# Mutating a minibinder against Chlamydia lumazine synthase

The binder covers a mostly helical surface of 6,7-dimethyl-8-ribityllumazine synthase from Chlamydia trachomatis serovar A, where charged side chains mingle with nonpolar ones. It is a 65-residue minibinder, with two helices and a connecting loop facing the target.

Target sequence: MKPLKGCPVAKDVRVAIVGSCFNSPIADRLVAGAQETFFDFGGDPSSLTIVRVPGAFEIPCAIKKLLSTSGQFHAVVACGVLIQGETSHYEHIADSVAAGVSRLSLDFCLPITFSVITAPNMEAAWERAGIKGPNLGASGMKTALEMASLFSLIGKE

Starting binder: SERRRELEEALERLERALERISRAKEEIRGRKGFANTEEYRRLTKRYARVDYYINYVLYELWKEQ

In silico complex, binder last:
């Protein structure tokens, strides 16, 4: 009759935001958007961990270290910015980060949302940080909370 | 430049405003059912408006580089 569906509720939910610093004006807006969304859905500041890494390529290994040593998160939000032309290996880095984040989510059986902007130029990147649409970090946090909620329903029985 | 200086001054004012709104929201978040109060909803709308202008000013500053 009713399908299992998560709700974006942050009460009693522990989340990590792992955000890169490269392209920091935009990356900072993604992290801030995720953080504010966590609070808007009732999150406790003490239940939010923010980890900053130099660039998007460092996101997967930082998540692995965090989950391997801290072990108590219900979800992770990965925030970063990759803009074509700022690195000689843009497509390779973007694919590597996405694959790494996806693999970690499966390996740890934990929702890890991918709020890493991959954009052809700076203008497109700013749009995804909240100028012409939703802030990708905020969207990623909402999805992370929905998935954490869903996981609690699935494991209940 | 004069435009860049004006944008930096606007950014400072907007950041202070966002901080004040954030503090007001934090004070309310300790209340049961805070998210559904008209007070919190108004603050959330104000936060979103100020945040939008911060993003706009940051984008304009980037163009001045």
């Amino acid at each position: 009759m009713k399908p299992l569906k998560g709700c974006p509720v942050a009460k009693d939910v522990r989340v990590a935001i792992v955000g890169s610093c490269f392209n920091s004006p935009i990356a900072d807006r993604l992290v801030a958007g995720a953080q504010e969304t966590f609070f808007d859905f009732g999150g406790d500041p003490s239940s939010l961990t923010i980890v900053r890494v130099p660039g998007a390529f460092e996101i997967p290994c930082a998540i692995k270290k965090l989950l391997s040593t801290s072990g108590q998160f219900h979800a992770v939000v990965a925030c970063g910015v990759l803009i074509q032309g700022e690195t000689s290996h843009y497509e390779h880095i973007a694919d590597s980060v996405a694959a790494g984040v996806s693999r970690l989510s499966l390996d740890f059986c934990l929702p890890i949302t991918f709020s890493v902007i991959t954009a052809p130029n700076m203008e497109a990147a700013w749009e995804r940080a909240g100028i012409k649409g939703p802030n990708l970090g905020a969207s990623g946090m909402k999805t992370a909370l929905e998935m954490a909620s869903l996981f609690s329903l699935i494991g209940k029985e | 430049s004069e435009r860049r200086r004006e944008l930096e001054e606007a950014l400072e004012r907007l950041e202070r405003a966002l901080e004040r709104i954030s503090r007001a929201k934090e004070e309310i978040r300790g209340r049961k059912g805070f998210a559904n109060t008209e007070e919190y909803r108004r603050l959330t709308k104000r936060y979103a408006r100020v945040d939008y202008y911060i993003n706009y000013v940051l984008y304009e500053l980037w163009k001045e580089q």

All structures and binding outcomes here come from computation, not measurement. Each variant is built on the running best, initially the starting binder, and compared with it. Mutated positions always belong to the binder.

## Y47I and L58F

Do Y to I at position 47 and L to F at position 58 favour binding or disfavour it? They strongly disfavour it, the prediction says. In the starting binder's second helix, Y47 rests against target E36, and L58 against target R29 and W126. The variant cannot be placed reliably, so its contacts reveal no culprit. Neither mutation is kept.

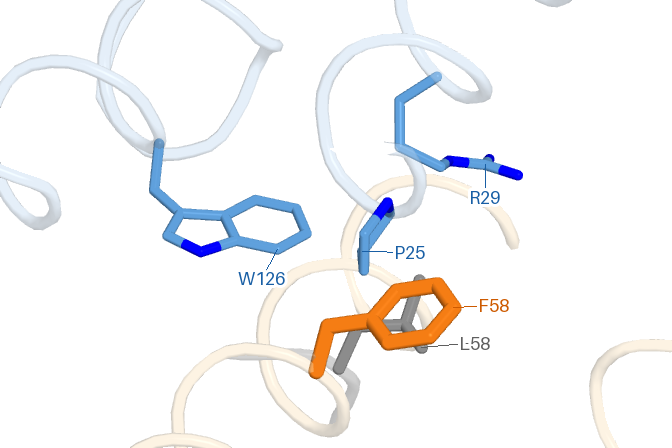
L58F overlaid on the earlier pose near target P25, R29 and W126, with the old side chain gray, the new one orange and target residues blue. In every panel, a dashed line is a polar contact in that particular model; the text counts only contacts that most of the models share.

## Y47W and L58H

What is the expected outcome of Y to W at position 47 with L to H at position 58? Probably improved binding. The larger ring at 47 keeps target E36 and reaches A32, plausibly covering more of that helix. Histidine stays against target W126 and trades R29 for P25, while binder N55 loses its hydrogen bond to target R29. The credit cannot be divided, and both mutations enter the running best.

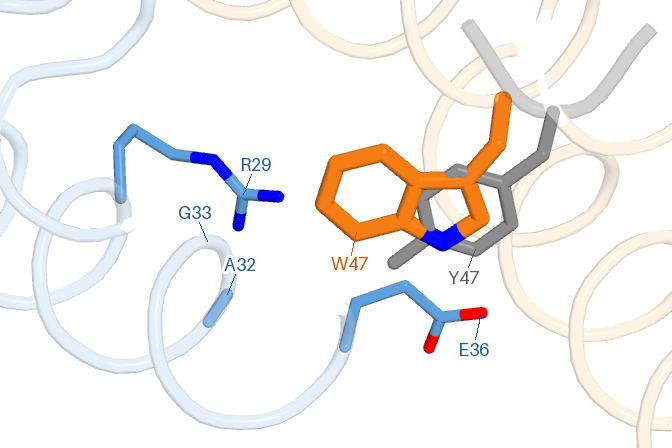
Y47W beside target R29, A32, G33 and E36.

## N55L

Might N to L at position 55 make this a weaker binder? Not weaker; it is predicted to be stronger. Asparagine, on the second helix, already touches target R29, W126 and I131. Leucine keeps these and adds A129 and G130, while binder Y56 and W62 gain contact with target I131 and W126, respectively. This largely nonpolar patch probably suits a hydrocarbon better than an amide. L55 is carried forward.

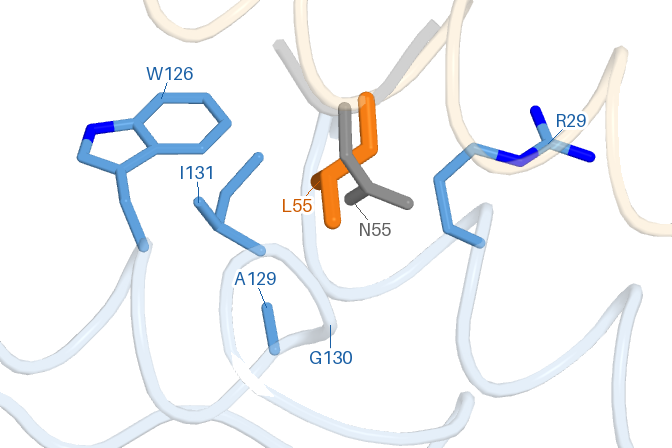
N55L among target R29, W126, A129, G130 and I131.

## F34Y and R46L

How does binding shift, if at all, with F to Y at position 34 and R to L at position 46? Predicted binding shifts sharply downward. In the binder's loop, tyrosine keeps phenylalanine's contact with target G42 and adds hydrogen bonding to the backbone of F39 and G42. Position 46, on the second helix, has no lasting target contact either way. The contacts do not explain the drop, and both mutations are discarded.

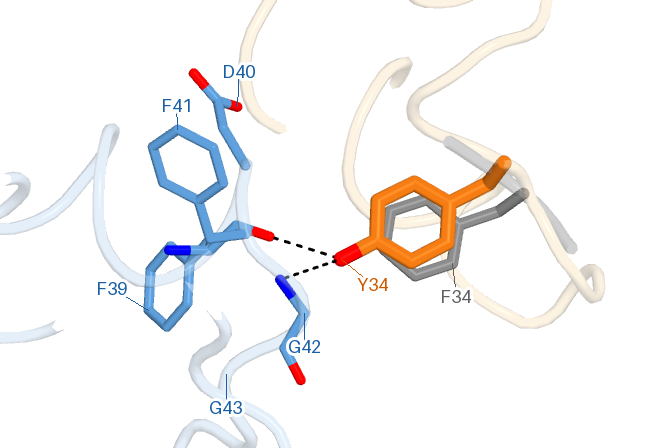
F34Y near target F39, D40 and G42.

## I28A and T44S

Do I to A at position 28 and T to S at position 44 help binding or hinder it? They are predicted to hinder it. Position 28, on the first helix, makes no consistent target contact, and either residue at 44 only grazes target D40. Yet binder F34 loses target G42, so trimming these side chains may remove support for the loop. The running best stands.

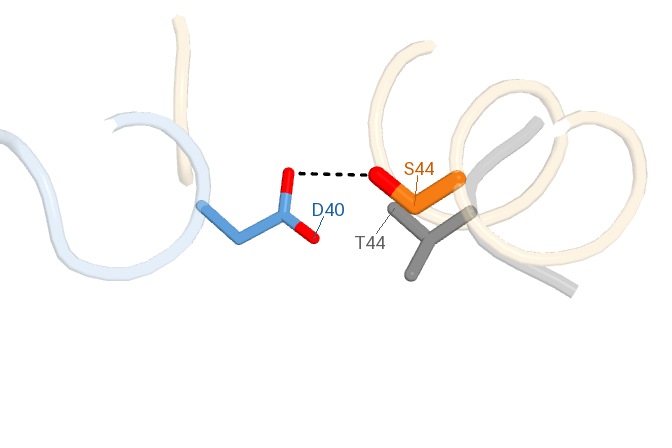
T44S beside target D40.

## R29S and Y40N

What should we expect from R to S at position 29 with Y to N at position 40? Probably much diminished binding. Binder R29, on the first helix, forms a salt bridge with target E36 and lies against F39, while binder Y40 hydrogen-bonds to target D40. The shorter replacements may not reach these partners, but the variant yields no trustworthy pose to check. It is set aside.

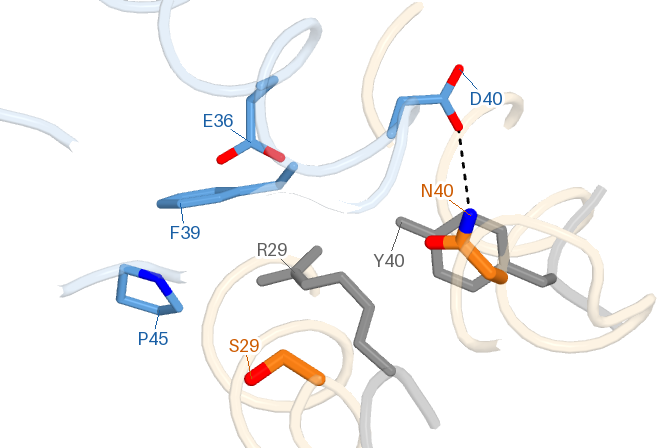
Y40N and R29S near target E36, F39 and D40.

## F34Y and H58L

Would F to Y at position 34 with H to L at position 58 weaken the binder? Yes, considerably, according to the prediction. Tyrosine again hydrogen-bonds to the target backbone, and leucine adds target R29 to histidine's P25 and W126. Elsewhere, binder R29 loses its salt bridge to target E36, and binder Y56 leaves target I131. Y34 now features in two large declines, which makes it suspect, though it is never tested alone. Neither mutation stays.

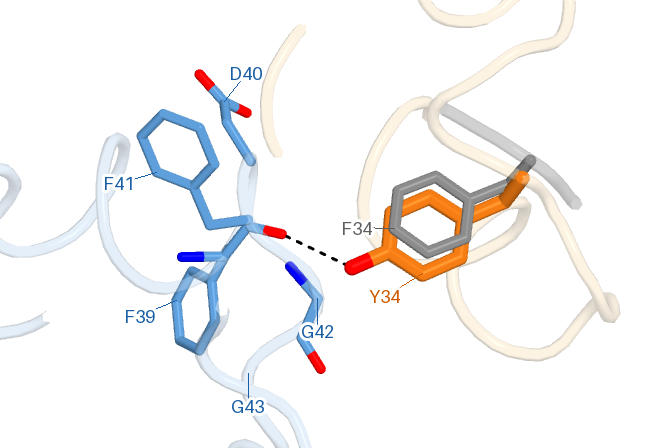
F34Y beside target F39, D40 and G42.

## F34W and Y59K

Which way does binding move with F to W at position 34 and Y to K at position 59? Upward, in the prediction. Tryptophan extends the loop's contact from target G42 to D40. Lysine, on the second helix, stays against target W126 and replaces tyrosine's hydrogen bond to E123 with a salt bridge. Binder W47 also gains target G33, although binder R29 loses its bridge to target E36. Broader coverage, charge pairing or both could be responsible, and the pair joins the running best.

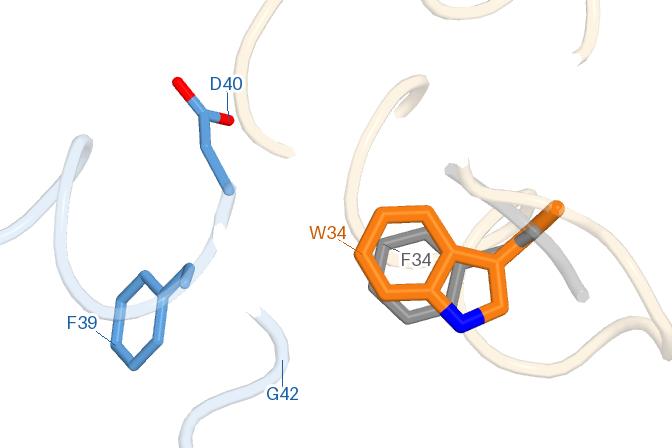
F34W near target F39, D40 and G42.

## W47R

Does W to R at position 47 favour binding or disfavour it? The model has it strongly disfavouring binding. Arginine forms a salt bridge with target E36, but gives up A32 and G33 and brings positive charge close to target R29. Binder D51 also loses its hydrogen bond to target N135, and binder W62 leaves target W126. The new bridge apparently cannot make up for the lost coverage and likely repulsion, so W47 stays.

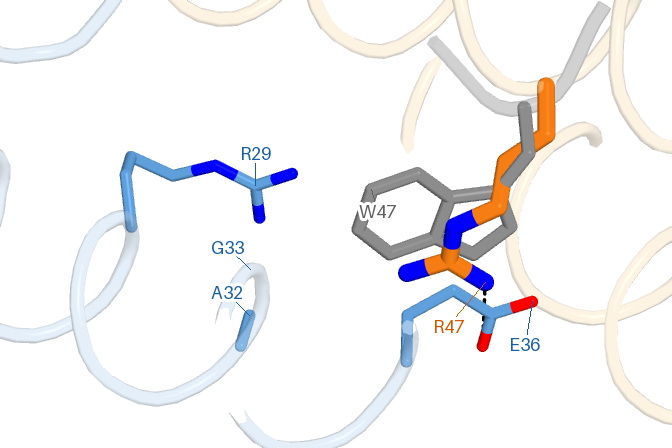
W47R among target R29, A32, G33 and E36.

## K25N and K59I

What is the likely outcome of K to N at position 25 with K to I at position 59? Probably greatly diminished binding. Binder K25, on the first helix, pairs with target E36 and D40, while binder K59 pairs with target E123 and touches W126. Neutral replacements cannot form those salt bridges, a plausible cause, although no dependable pose emerges and neither mutation is isolated. Both lysines remain.

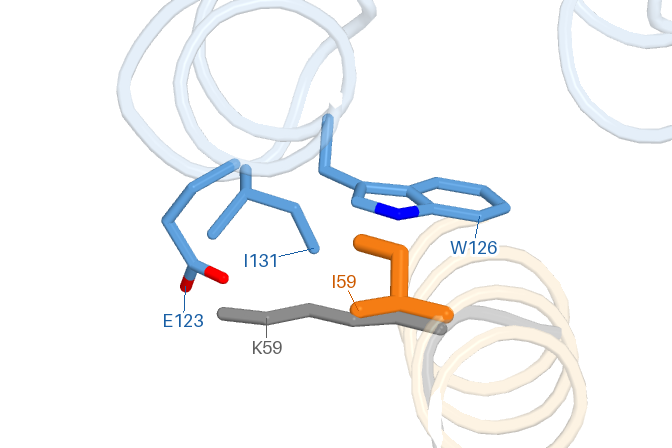
K59I overlaid on the earlier pose near target E123, W126 and I131.

## W47F

Does W to F at position 47 make for a weaker binder? Yes, a much weaker one is predicted. Phenylalanine retains target E36 but not A32 or G33. Binder R29 regains its bridge to target E36, yet binder D51, I54 and W62 lose contacts with target N135, R29 and W126, respectively. An aromatic ring alone seems insufficient: tryptophan's breadth probably matters, and W47 is retained.

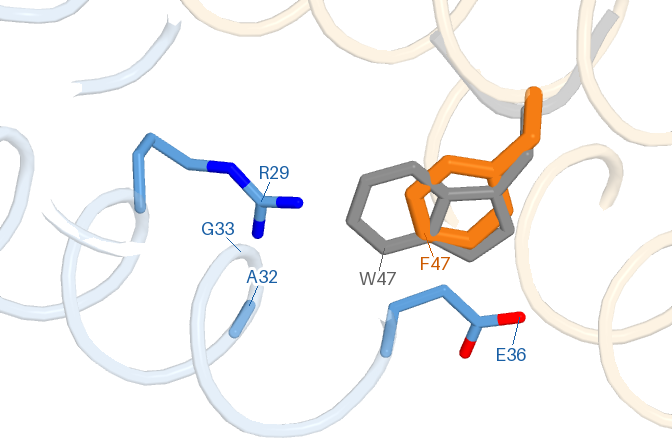
W47F beside target R29, A32, G33 and E36.

## D51E

How does binding respond to D to E at position 51? It is computed to shift downward. Both acids, on the second helix, form a salt bridge with target R29, but only aspartate also hydrogen-bonds to target N135. With glutamate, binder W47 slips off target A32 and G33 too. The extra methylene may spoil the local fit, so D51 stays.

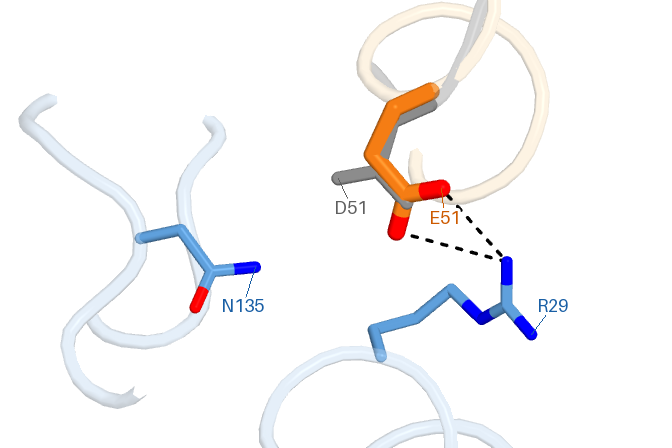
D51E near target R29 and N135.

## Y40R and H58M

Do Y to R at position 40 and H to M at position 58 work for binding or against it? Against it, by the prediction. Arginine touches target D40 without tyrosine's hydrogen bond, although binder T44 now supplies one. Methionine keeps target W126 but exchanges P25 for R29. Binder K59 loses its bridge to target E123, and binder I54 and W62 lose contacts too. Either mutation could be unsettling the interface, and neither is adopted.

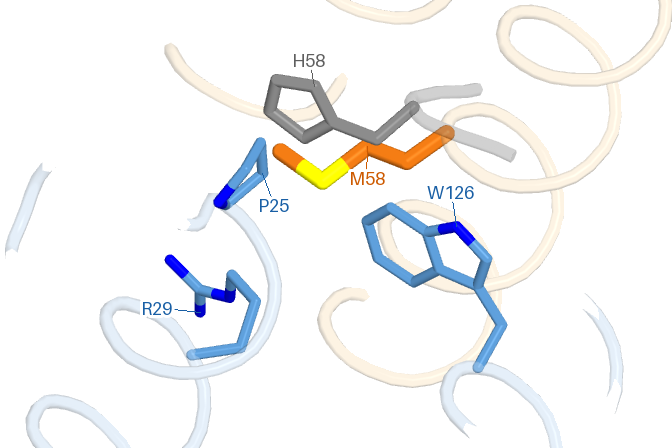
H58M beside target P25, R29 and W126.

## W34R

What outcome is expected from W to R at position 34? Probably diminished binding. Tryptophan lies against target D40 and G42, whereas arginine finds no stable partner despite that acid. Binder W62 also loses target W126. A broad ring seems to settle here better than a flexible, charged chain, and W34 remains.

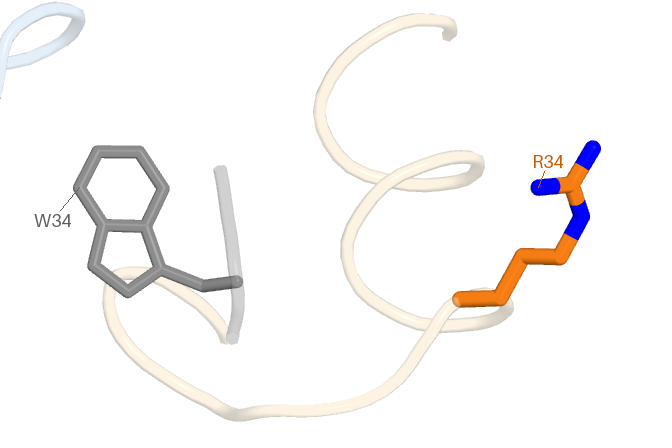
W34R with the old binder overlaid on the new pose and no target residue near enough to draw.

## L55R and Y56F

Might L to R at position 55 with Y to F at position 56 weaken binding? Yes, weaker binding is predicted. Arginine touches target R29 and W126 and hydrogen-bonds to the G130 backbone, but abandons leucine's contacts with A129 and I131. Phenylalanine only brushes target I131, where tyrosine rested. Poorer coverage of the nonpolar patch is a plausible cause, though either mutation may contribute. Both are dropped.

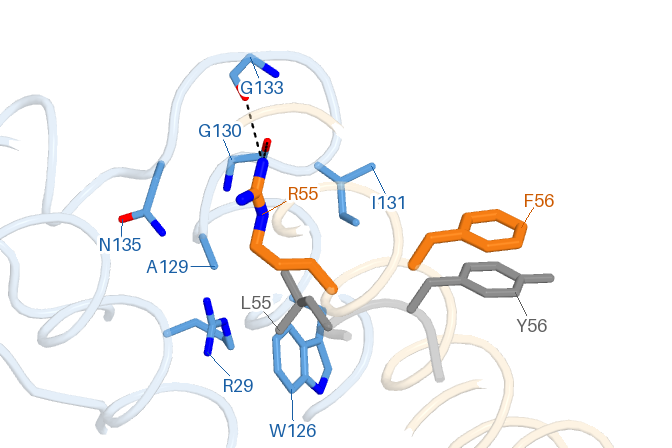
L55R and Y56F near target R29, W126, A129, G130 and I131.

## R4E

How does binding shift, if at all, with R to E at position 4? It shows no clear shift in the prediction. Neither residue, early in the first helix, makes lasting contact with the target, which probably explains why reversing the charge matters little. The running best is unchanged.

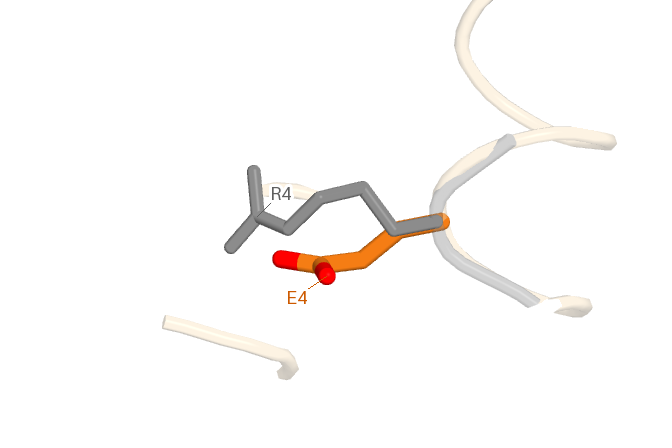
R4E, with no target residue near enough to draw.

## The resulting design

The overall best carries F34W, Y47W, N55L, L58H and Y59K. It is predicted to bind far better than the starting binder, with a confidently modelled interface.

Final binder: SERRRELEEALERLERALERISRAKEEIRGRKGWANTEEYRRLTKRWARVDYYILYVHKELWKEQ

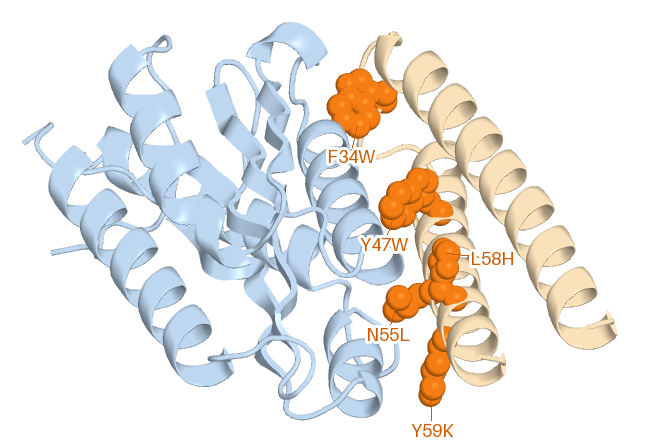
The whole final complex, with the target pale blue, the binder pale orange and side chains that differ from the start as orange spheres.

## What this target wants

The predictions favour broad rings and nonpolar coverage, flanked by matched charges. The clearest preferences are for binder W47 across target A32, G33 and E36, binder L55 in the patch from target W126 to I131, binder D51 linking target R29 and N135, and binder W34 over target D40 and G42.

Other positions are judged only in pairs. The favoured design has binder K25 facing target E36 and D40, K59 facing target E123, H58 against target P25 and W126, R29 against target F39, and Y40 hydrogen-bonded to target D40. Binder Y56 and W62 extend the coverage to target I131 and M122.

The predictions argue against phenylalanine or arginine at binder position 47, a longer acid at 51 and arginine at 34. Less certainly, they warn against tyrosine at 34, arginine at 55 and removing the interface lysines together. A new hydrogen bond or salt bridge is no guarantee of better predicted binding, especially when it costs surface contact.